The target was Mflv_2232, a bacterial UPF0311 protein, with this sequence: MTLVDIEATPALEHLLDIRIEFEAVQIFDTPVGRRLTYVVRRGRCEGPRIAGDILPGGGDWIVYGTDSVARLDVRVTLRTDDGAYVHVSSTGRVQMDDAAAARFAAGELIRHDQMAAHSSPHFDTDDGRYRWLNAVHTVAINQVSLTEVHYRVFAVR

The starting design was a helical minibinder of 84 residues: LLEEFARQHRGLTRAMRDLYTYIVRAAYKVRGDPALVEKIFRNIAKFARLPDPRDREPLRAVALISLRAFRQGRLGEVVRIAES

A model of the two together, with the target as the first chain:
């Protein structure tokens, strides 16, 4: 008997891949930490049940703590290939060791096995073709460079 | 060389100064791969314009000085100054 009497283990099913390109970064200190605010230029989503473009105007309002953890806070709009609009919001955590940070500074894409980088996108839409997304909880694996981020997103089942 | 590094490093905004100190510390830790270290400092100098305009010239300067110091076997001295 466990504390909460839950005997299930969640399963993961691939939901979609996301690639986002950045056009700028704003770096400054605040009382709540160092901000690295990335401005989204555009992006693309592709998956078995949904595909579309990430529209410009979104961002990632990152807070980098003294613990070397980047705390992601992403907001973007996805426009599906068949014309639906989906708001995407995501939190995440990224931590690089010194070797990964050096490669990142050198302009390399830091791959998922070179760092601890995960997020959890959420979706909101009123389009009947995609309202099933509103109840989906996710985990994602991230890869990042100075100019873009990649997500492989899995639905929790 | 090192006096000029210290002057230019102090010329960075606080956020960029701290970030640069972290980056040069990371570069020092991977100094056994000299091609990577050189790429780090060349990349920083190349893209110094992306953040705040006030950081453009001092960021480029500290990167190029760090590169020269590395080539002279003095990157450790740069790290110590950046940390002080």
């Amino acid at each position: 008997m466990t504390l909460v009497d839950i005997e299930a283990t969640p399963a993961l099913e691939h939901l979609l891949d996301i690639r986002i390109e950045f056009e700028a970064v704003q770096i400054f200190d605040t009382p709540v930490g160092r901000r690295l605010t990335y401005v989204v230029r555009r992006g693309r989503c592709e998956g078995p049940r949904i595909a579309g473009d990430i529209l410009p105007g979104g961002g990632d309002w990152i807070v980098y703590g003294t613990d070397s953890v980047a705390r992601l806070d992403v907001r973007v709009t996805l426009r599906t290939d068949d014309g639906a609009y989906v708001h995407v919001s995501s939190t995440g955590r990224v931590q690089m060791d010194d070797a990964a940070a050096a490669r990142f500074a050198a302009g390399e894409l830091i791959r998922h096995d070179q760092m601890a980088a995960h997020s959890s996108p959420h979706f909101d839409t009123d389009d009947g073709r995609y309202r099933w997304l509103n109840a989906v909880h996710t985990v994602a694996i991230n890869q990042v460079s100075l100019t873009e981020v990649h997500y492989r997103v899995f639905a929790v089942r | 060389l090192l006096e000029e590094f210290a002057r230019q490093h102090r010329g960075l905004t606080r956020a960029m100064r701290d970030l640069y100190t972290y980056i040069v510390r990371a570069a020092y830790k991977v100094r056994g791969d000299p091609a990577l270290v050189e790429k780090i400092f060349r990349n920083i100098a190349k893209f110094a314009r992306l953040p705040d305009p006030r950081d453009r010239e001092p960021l480029r300067a500290v990167a190029l000085i760090s590169l020269r110091a590395f080539r002279q076997g003095r990157l450790g001295e740069v790290v110590r100054i950046a940390e002080s």

The site had two parts. On the target's strands, Ile27, Phe28 and Arg34 met the binder's Ala15, and the same arginine formed a salt bridge with the binder's Asp18. An alanine-rich target helix, spanning Asp98 to Ala106, lay against the binder's second and third helices.

All structures and outcomes here were computed rather than measured, so each verdict on binding was a prediction drawn from a modeled interface. Each mutant carried one swap in the binder and was compared with the parent, the best design up to that point.

Tyrosine in place of Lys29 ranked about the same as the parent. This second-helix lysine had formed a salt bridge with target Asp98, whereas the ring rested against target Asp98 and Ala99. The binder's Ala26 gained contact with target Ala102, while its Tyr22 lost a hydrogen bond to target Asp98. Gains and losses may have canceled, and the parent stayed.

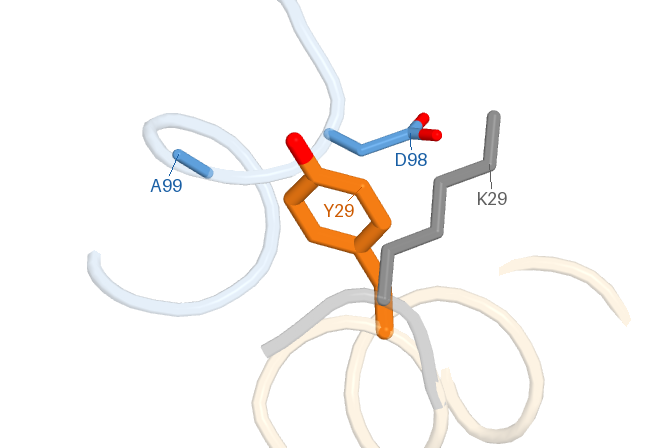
Tyrosine in place of Lys29 near target Asp98 and Ala99, with the old side chain gray, the new one orange and target residues blue. In every panel, a dashed line is a polar contact in that particular model; the text counts only contacts that most of the models share.

With isoleucine in place of Asn43, computed binding went down. From the third helix, the asparagine had hydrogen-bonded to the backbone of target Ala105 and leaned on target Ala106. Isoleucine's side chain cannot make that bond, which may be why the mutant had no reliable placement on the target.

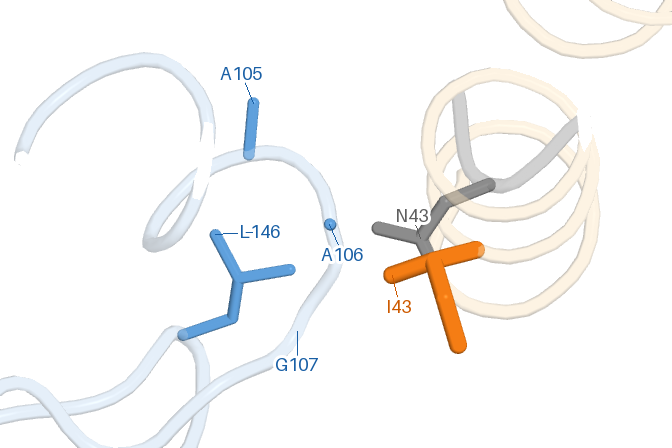
Isoleucine in place of Asn43, with target Ala105, Ala106, Gly107 and Leu146.

Proline in place of Leu50 also ranked worse. The leucine, late in the third helix, had only grazed target Val25. Proline made no lasting contact, and the binder sat differently. Proline lacks an amide hydrogen and restricts the backbone, so it may have distorted the helix end. Leucine stayed.

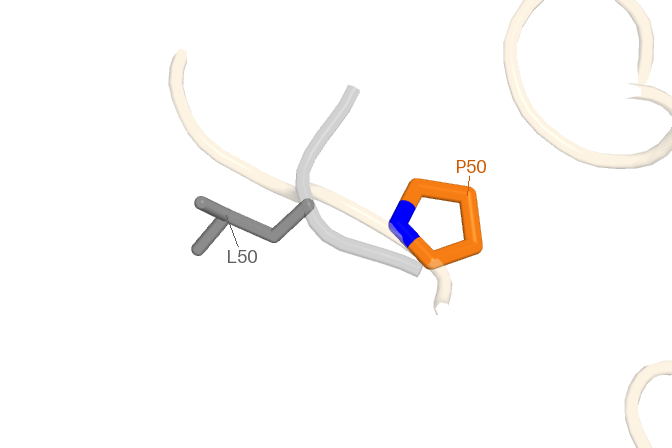
Proline in place of Leu50, with the old binder laid onto the new pose.

Arginine in place of Lys29 left computed binding about level. It preserved the salt bridge to target Asp98, as suits another long, positive side chain, though without the lysine's packing. The swap was not kept.

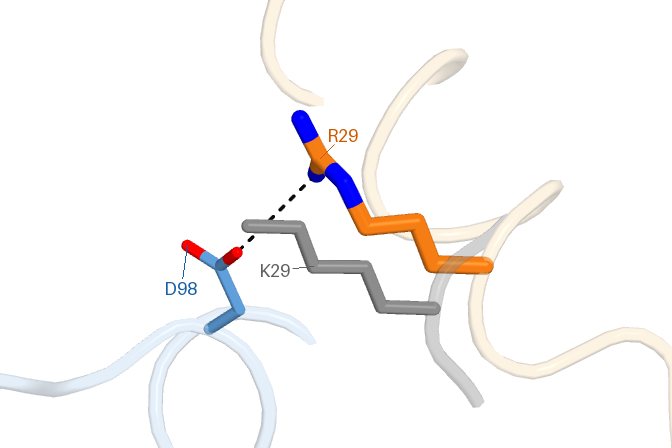
Arginine in place of Lys29, with target Asp98.

The mutant with glutamine in place of Phe47 ranked better and became the parent. The third-helix phenylalanine had made no consistent contact, and glutamine only brushed Leu146 and Thr147 in a target loop. A flexible, polar side chain may have fitted more easily there, but such light contact did not explain the gain.

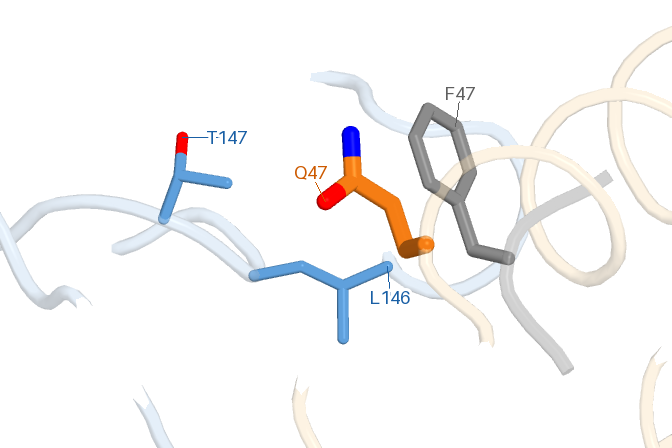
Glutamine in place of Phe47, with target Leu146 and Thr147.

Tyrosine in place of Ala26 sent computed binding sharply down. The second-helix alanine had sat just within reach of target Asp98 and Ala102, and the mutant could not be placed with confidence. The long, rigid side chain probably did not fit against the target helix. It was dropped.

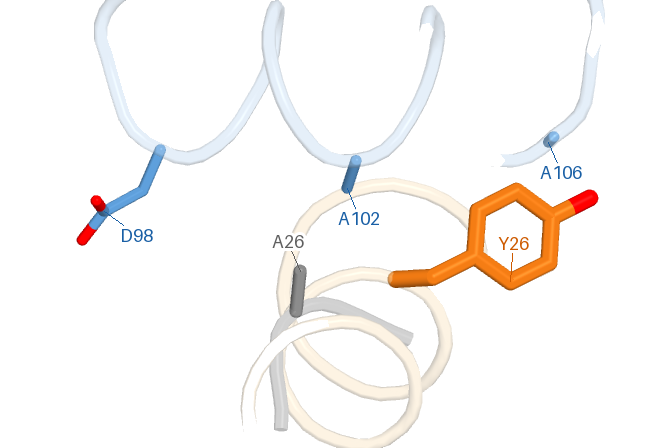
Tyrosine in place of Ala26, with target Asp98, Ala102 and Ala106.

Valine in place of Ile44 made little difference to the ranking. Both branched side chains skimmed target Ala105 from the third helix. The binder's Ala26 and Pro51 settled against target Ala102 and Val25, respectively, without evident benefit, and isoleucine stayed.

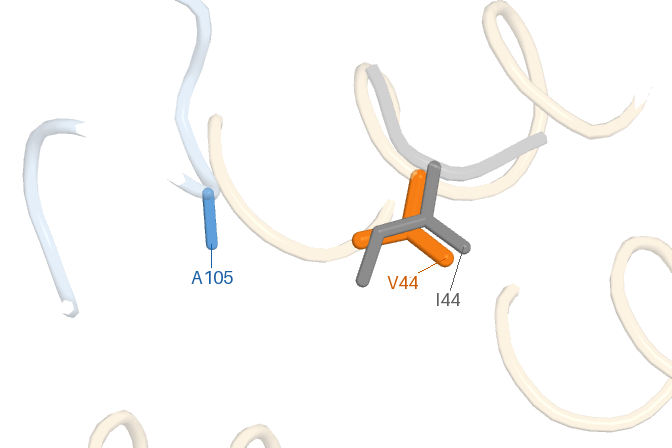
Valine in place of Ile44, with target Ala105.

Alanine in place of Ile44 ranked far worse. The light touch on target Ala105 gave way to an uncertain binding arrangement. Since valine had been tolerated, this position probably needed some hydrophobic bulk, perhaps to brace the binder's own helices. The parent was unchanged.

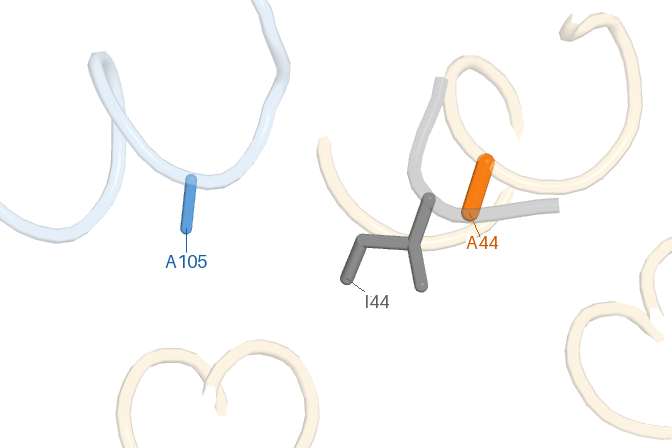
Alanine in place of Ile44, with target Ala105.

With glycine in place of Leu36, computed binding went down steeply. The third-helix leucine had lain against target Arg103, and the mutant found no dependable position. Glycine removes the side chain and tends to loosen helices, and either effect could have mattered. Leucine was retained.

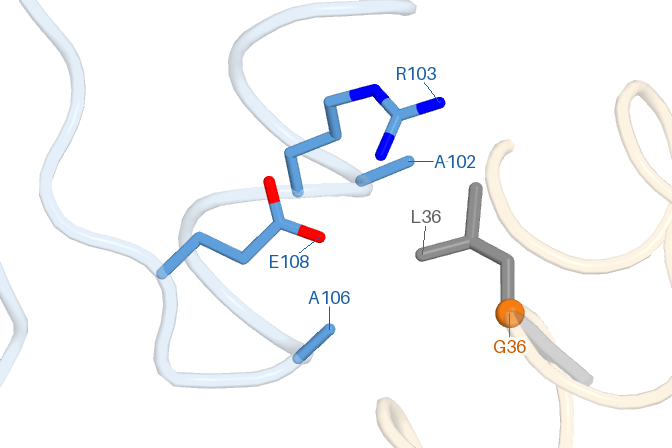
Glycine in place of Leu36, laid onto the parent's pose, with target Ala102, Arg103, Ala106 and Glu108.

Leucine in place of Ala26 ranked far better and was carried forward. Where alanine had hardly reached the target helix, leucine pressed against its Asp98 and Ala101. The gain came even though the binder's Tyr22 lost its hydrogen bond to the former and its packing on the latter. Leucine seemed to fill a space that alanine left open and that could not accommodate tyrosine.

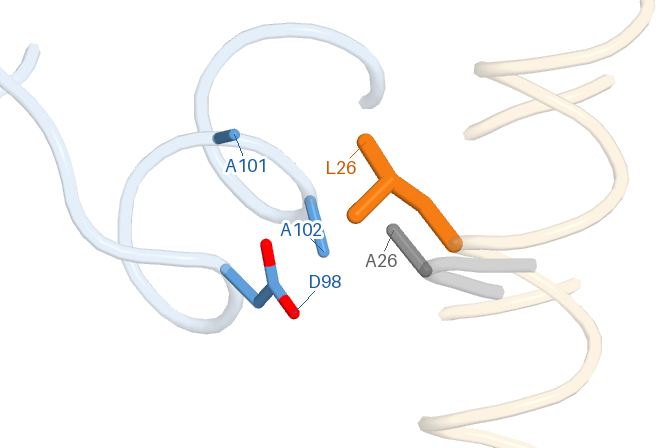
Leucine in place of Ala26, with target Asp98, Ala101 and Ala102.

When phenylalanine stood in place of Pro51, computed binding went up, giving a new parent. In the loop after the third helix, proline had made only glancing contact with target Val25. The aromatic ring covered target Val25, Ile27 and Leu146, and the binder's Gln47 and Leu50 also closed onto that leucine. Burying this hydrophobic patch was the likely benefit.

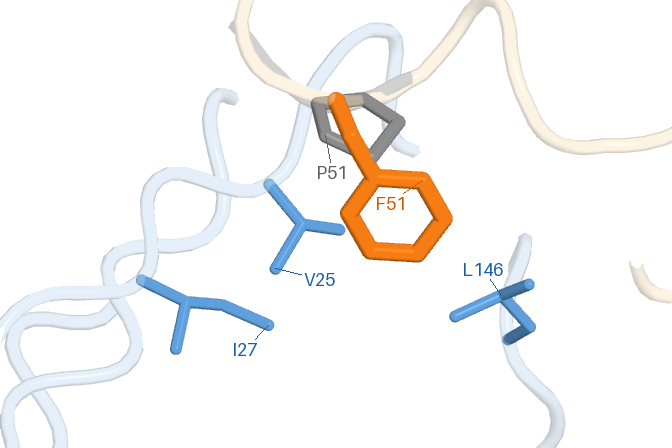
Phenylalanine in place of Pro51, with target Val25, Ile27 and Leu146.

Aspartate in place of Leu2 ranked alongside the parent and was not adopted. Neither residue engaged the target steadily from the first helix. A salt bridge between the binder's Arg14 and target Asp29 disappeared at no apparent cost.

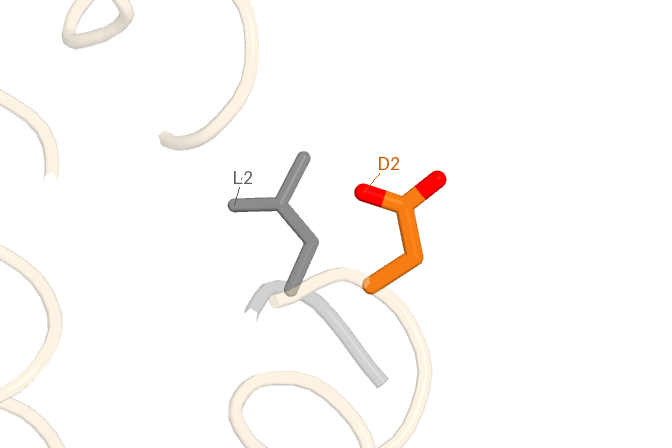
Aspartate in place of the binder's Leu2.

Glutamate in place of Arg42 left computed binding essentially unchanged. This third-helix position had no persistent target contact before or after, which probably explained why reversing its charge mattered so little. Arginine stayed.

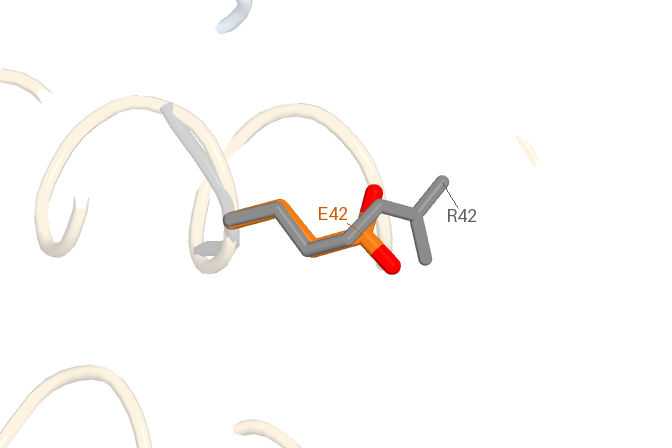
Glutamate in place of the binder's Arg42.

The mutant carrying leucine in place of Ala15 ranked far worse and was set aside. The second-helix alanine had nestled against target Ile27 and Phe28. Leucine touched both and reached target Arg34, and the binder's Leu19 picked up target Ile27. However, the binder's Asp18 lost its salt bridge to target Arg34, while also moving clear of the like-charged target Asp29. The extra bulk may have shifted the helix on the strands, costing more than the added packing returned.

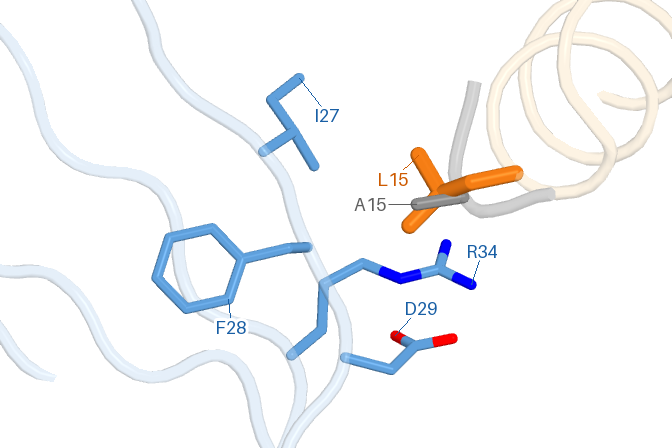
Leucine in place of Ala15, with target Ile27, Phe28, Asp29 and Arg34.

With arginine in place of Lys39, computed binding held roughly steady. The third-helix lysine had rested on target Ala106. Arginine instead formed a salt bridge with target Glu108 but approached the positive target Arg103. Repulsion and lost packing may have offset the attraction, and lysine remained.

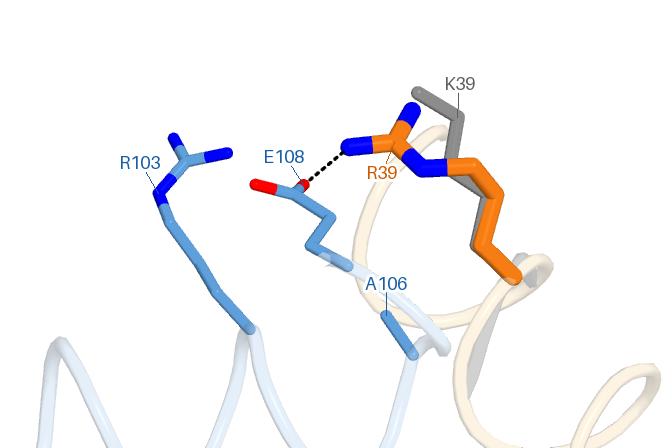
Arginine in place of Lys39, with target Arg103, Ala106 and Glu108.

Phenylalanine in place of Tyr22 ranked about even. In this parent, the second-helix tyrosine only grazed target Asp98 and Ala101, and phenylalanine held no regular contact. With its hydrogen bond already gone, the hydroxyl presumably had little to contribute. Tyrosine stayed.

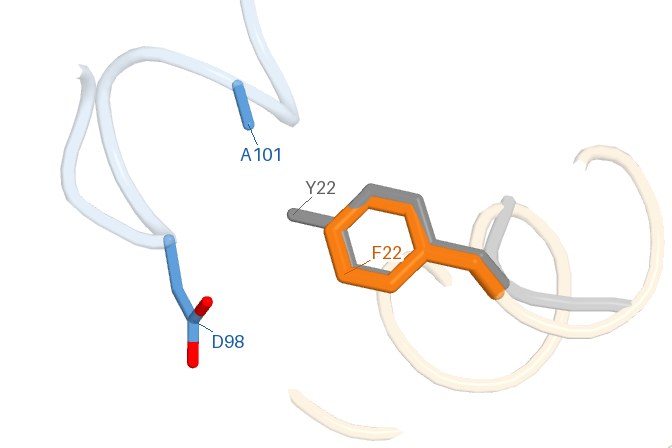
Phenylalanine in place of Tyr22, with target Asp98 and Ala101.

Glutamine in place of Lys29 brought no clear change in computed binding, and the parent stood. A hydrogen bond replaced the salt bridge to target Asp98. The binder's Tyr22 regained its hydrogen bond to that aspartate and its contact with target Ala101, while the binder's Val30 left target Ala102. Positive charge at this position appeared dispensable.

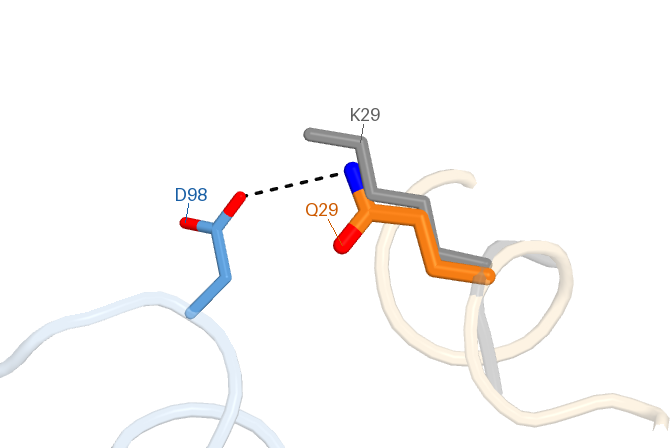
Glutamine in place of Lys29, with target Asp98.

The best design overall combined glutamine in place of Phe47, leucine in place of Ala26 and phenylalanine in place of Pro51. It ranked far better than the start, and its interface was predicted with confidence. Its sequence was: LLEEFARQHRGLTRAMRDLYTYIVRLAYKVRGDPALVEKIFRNIAKQARLFDPRDREPLRAVALISLRAFRQGRLGEVVRIAES

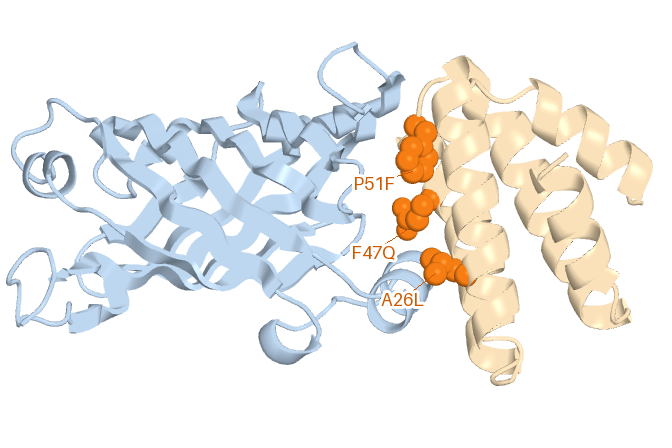
The whole final complex, with the target pale blue, the binder pale orange and the side chains that differ from the start as orange spheres.

Taken together, the predictions favored hydrophobic side chains sized to each part of the site. Against the target helix, that meant leucine at binder position 26, with the binder's Val30, Leu36 and Ile40 alongside. Over target Val25, Ile27 and Leu146, it meant phenylalanine at binder position 51, flanked by Leu50 and the polar Gln47. Against target Ile27 and Phe28, it meant a small alanine at binder position 15. Binder position 44 called for the bulk of isoleucine or valine despite scarcely meeting the target.

The favored design also kept hydrogen bonds from its Asn43 side chain and Leu50 backbone to the target's backbone at Ala105 and Val25, respectively, and a salt bridge from its Asp18 to target Arg34. Binder positions 2, 22, 29, 39 and 42 tolerated the swaps tried. The predictions argued against leucine at binder position 15, tyrosine at 26, glycine at 36, isoleucine at 43, alanine at 44 and proline at 50.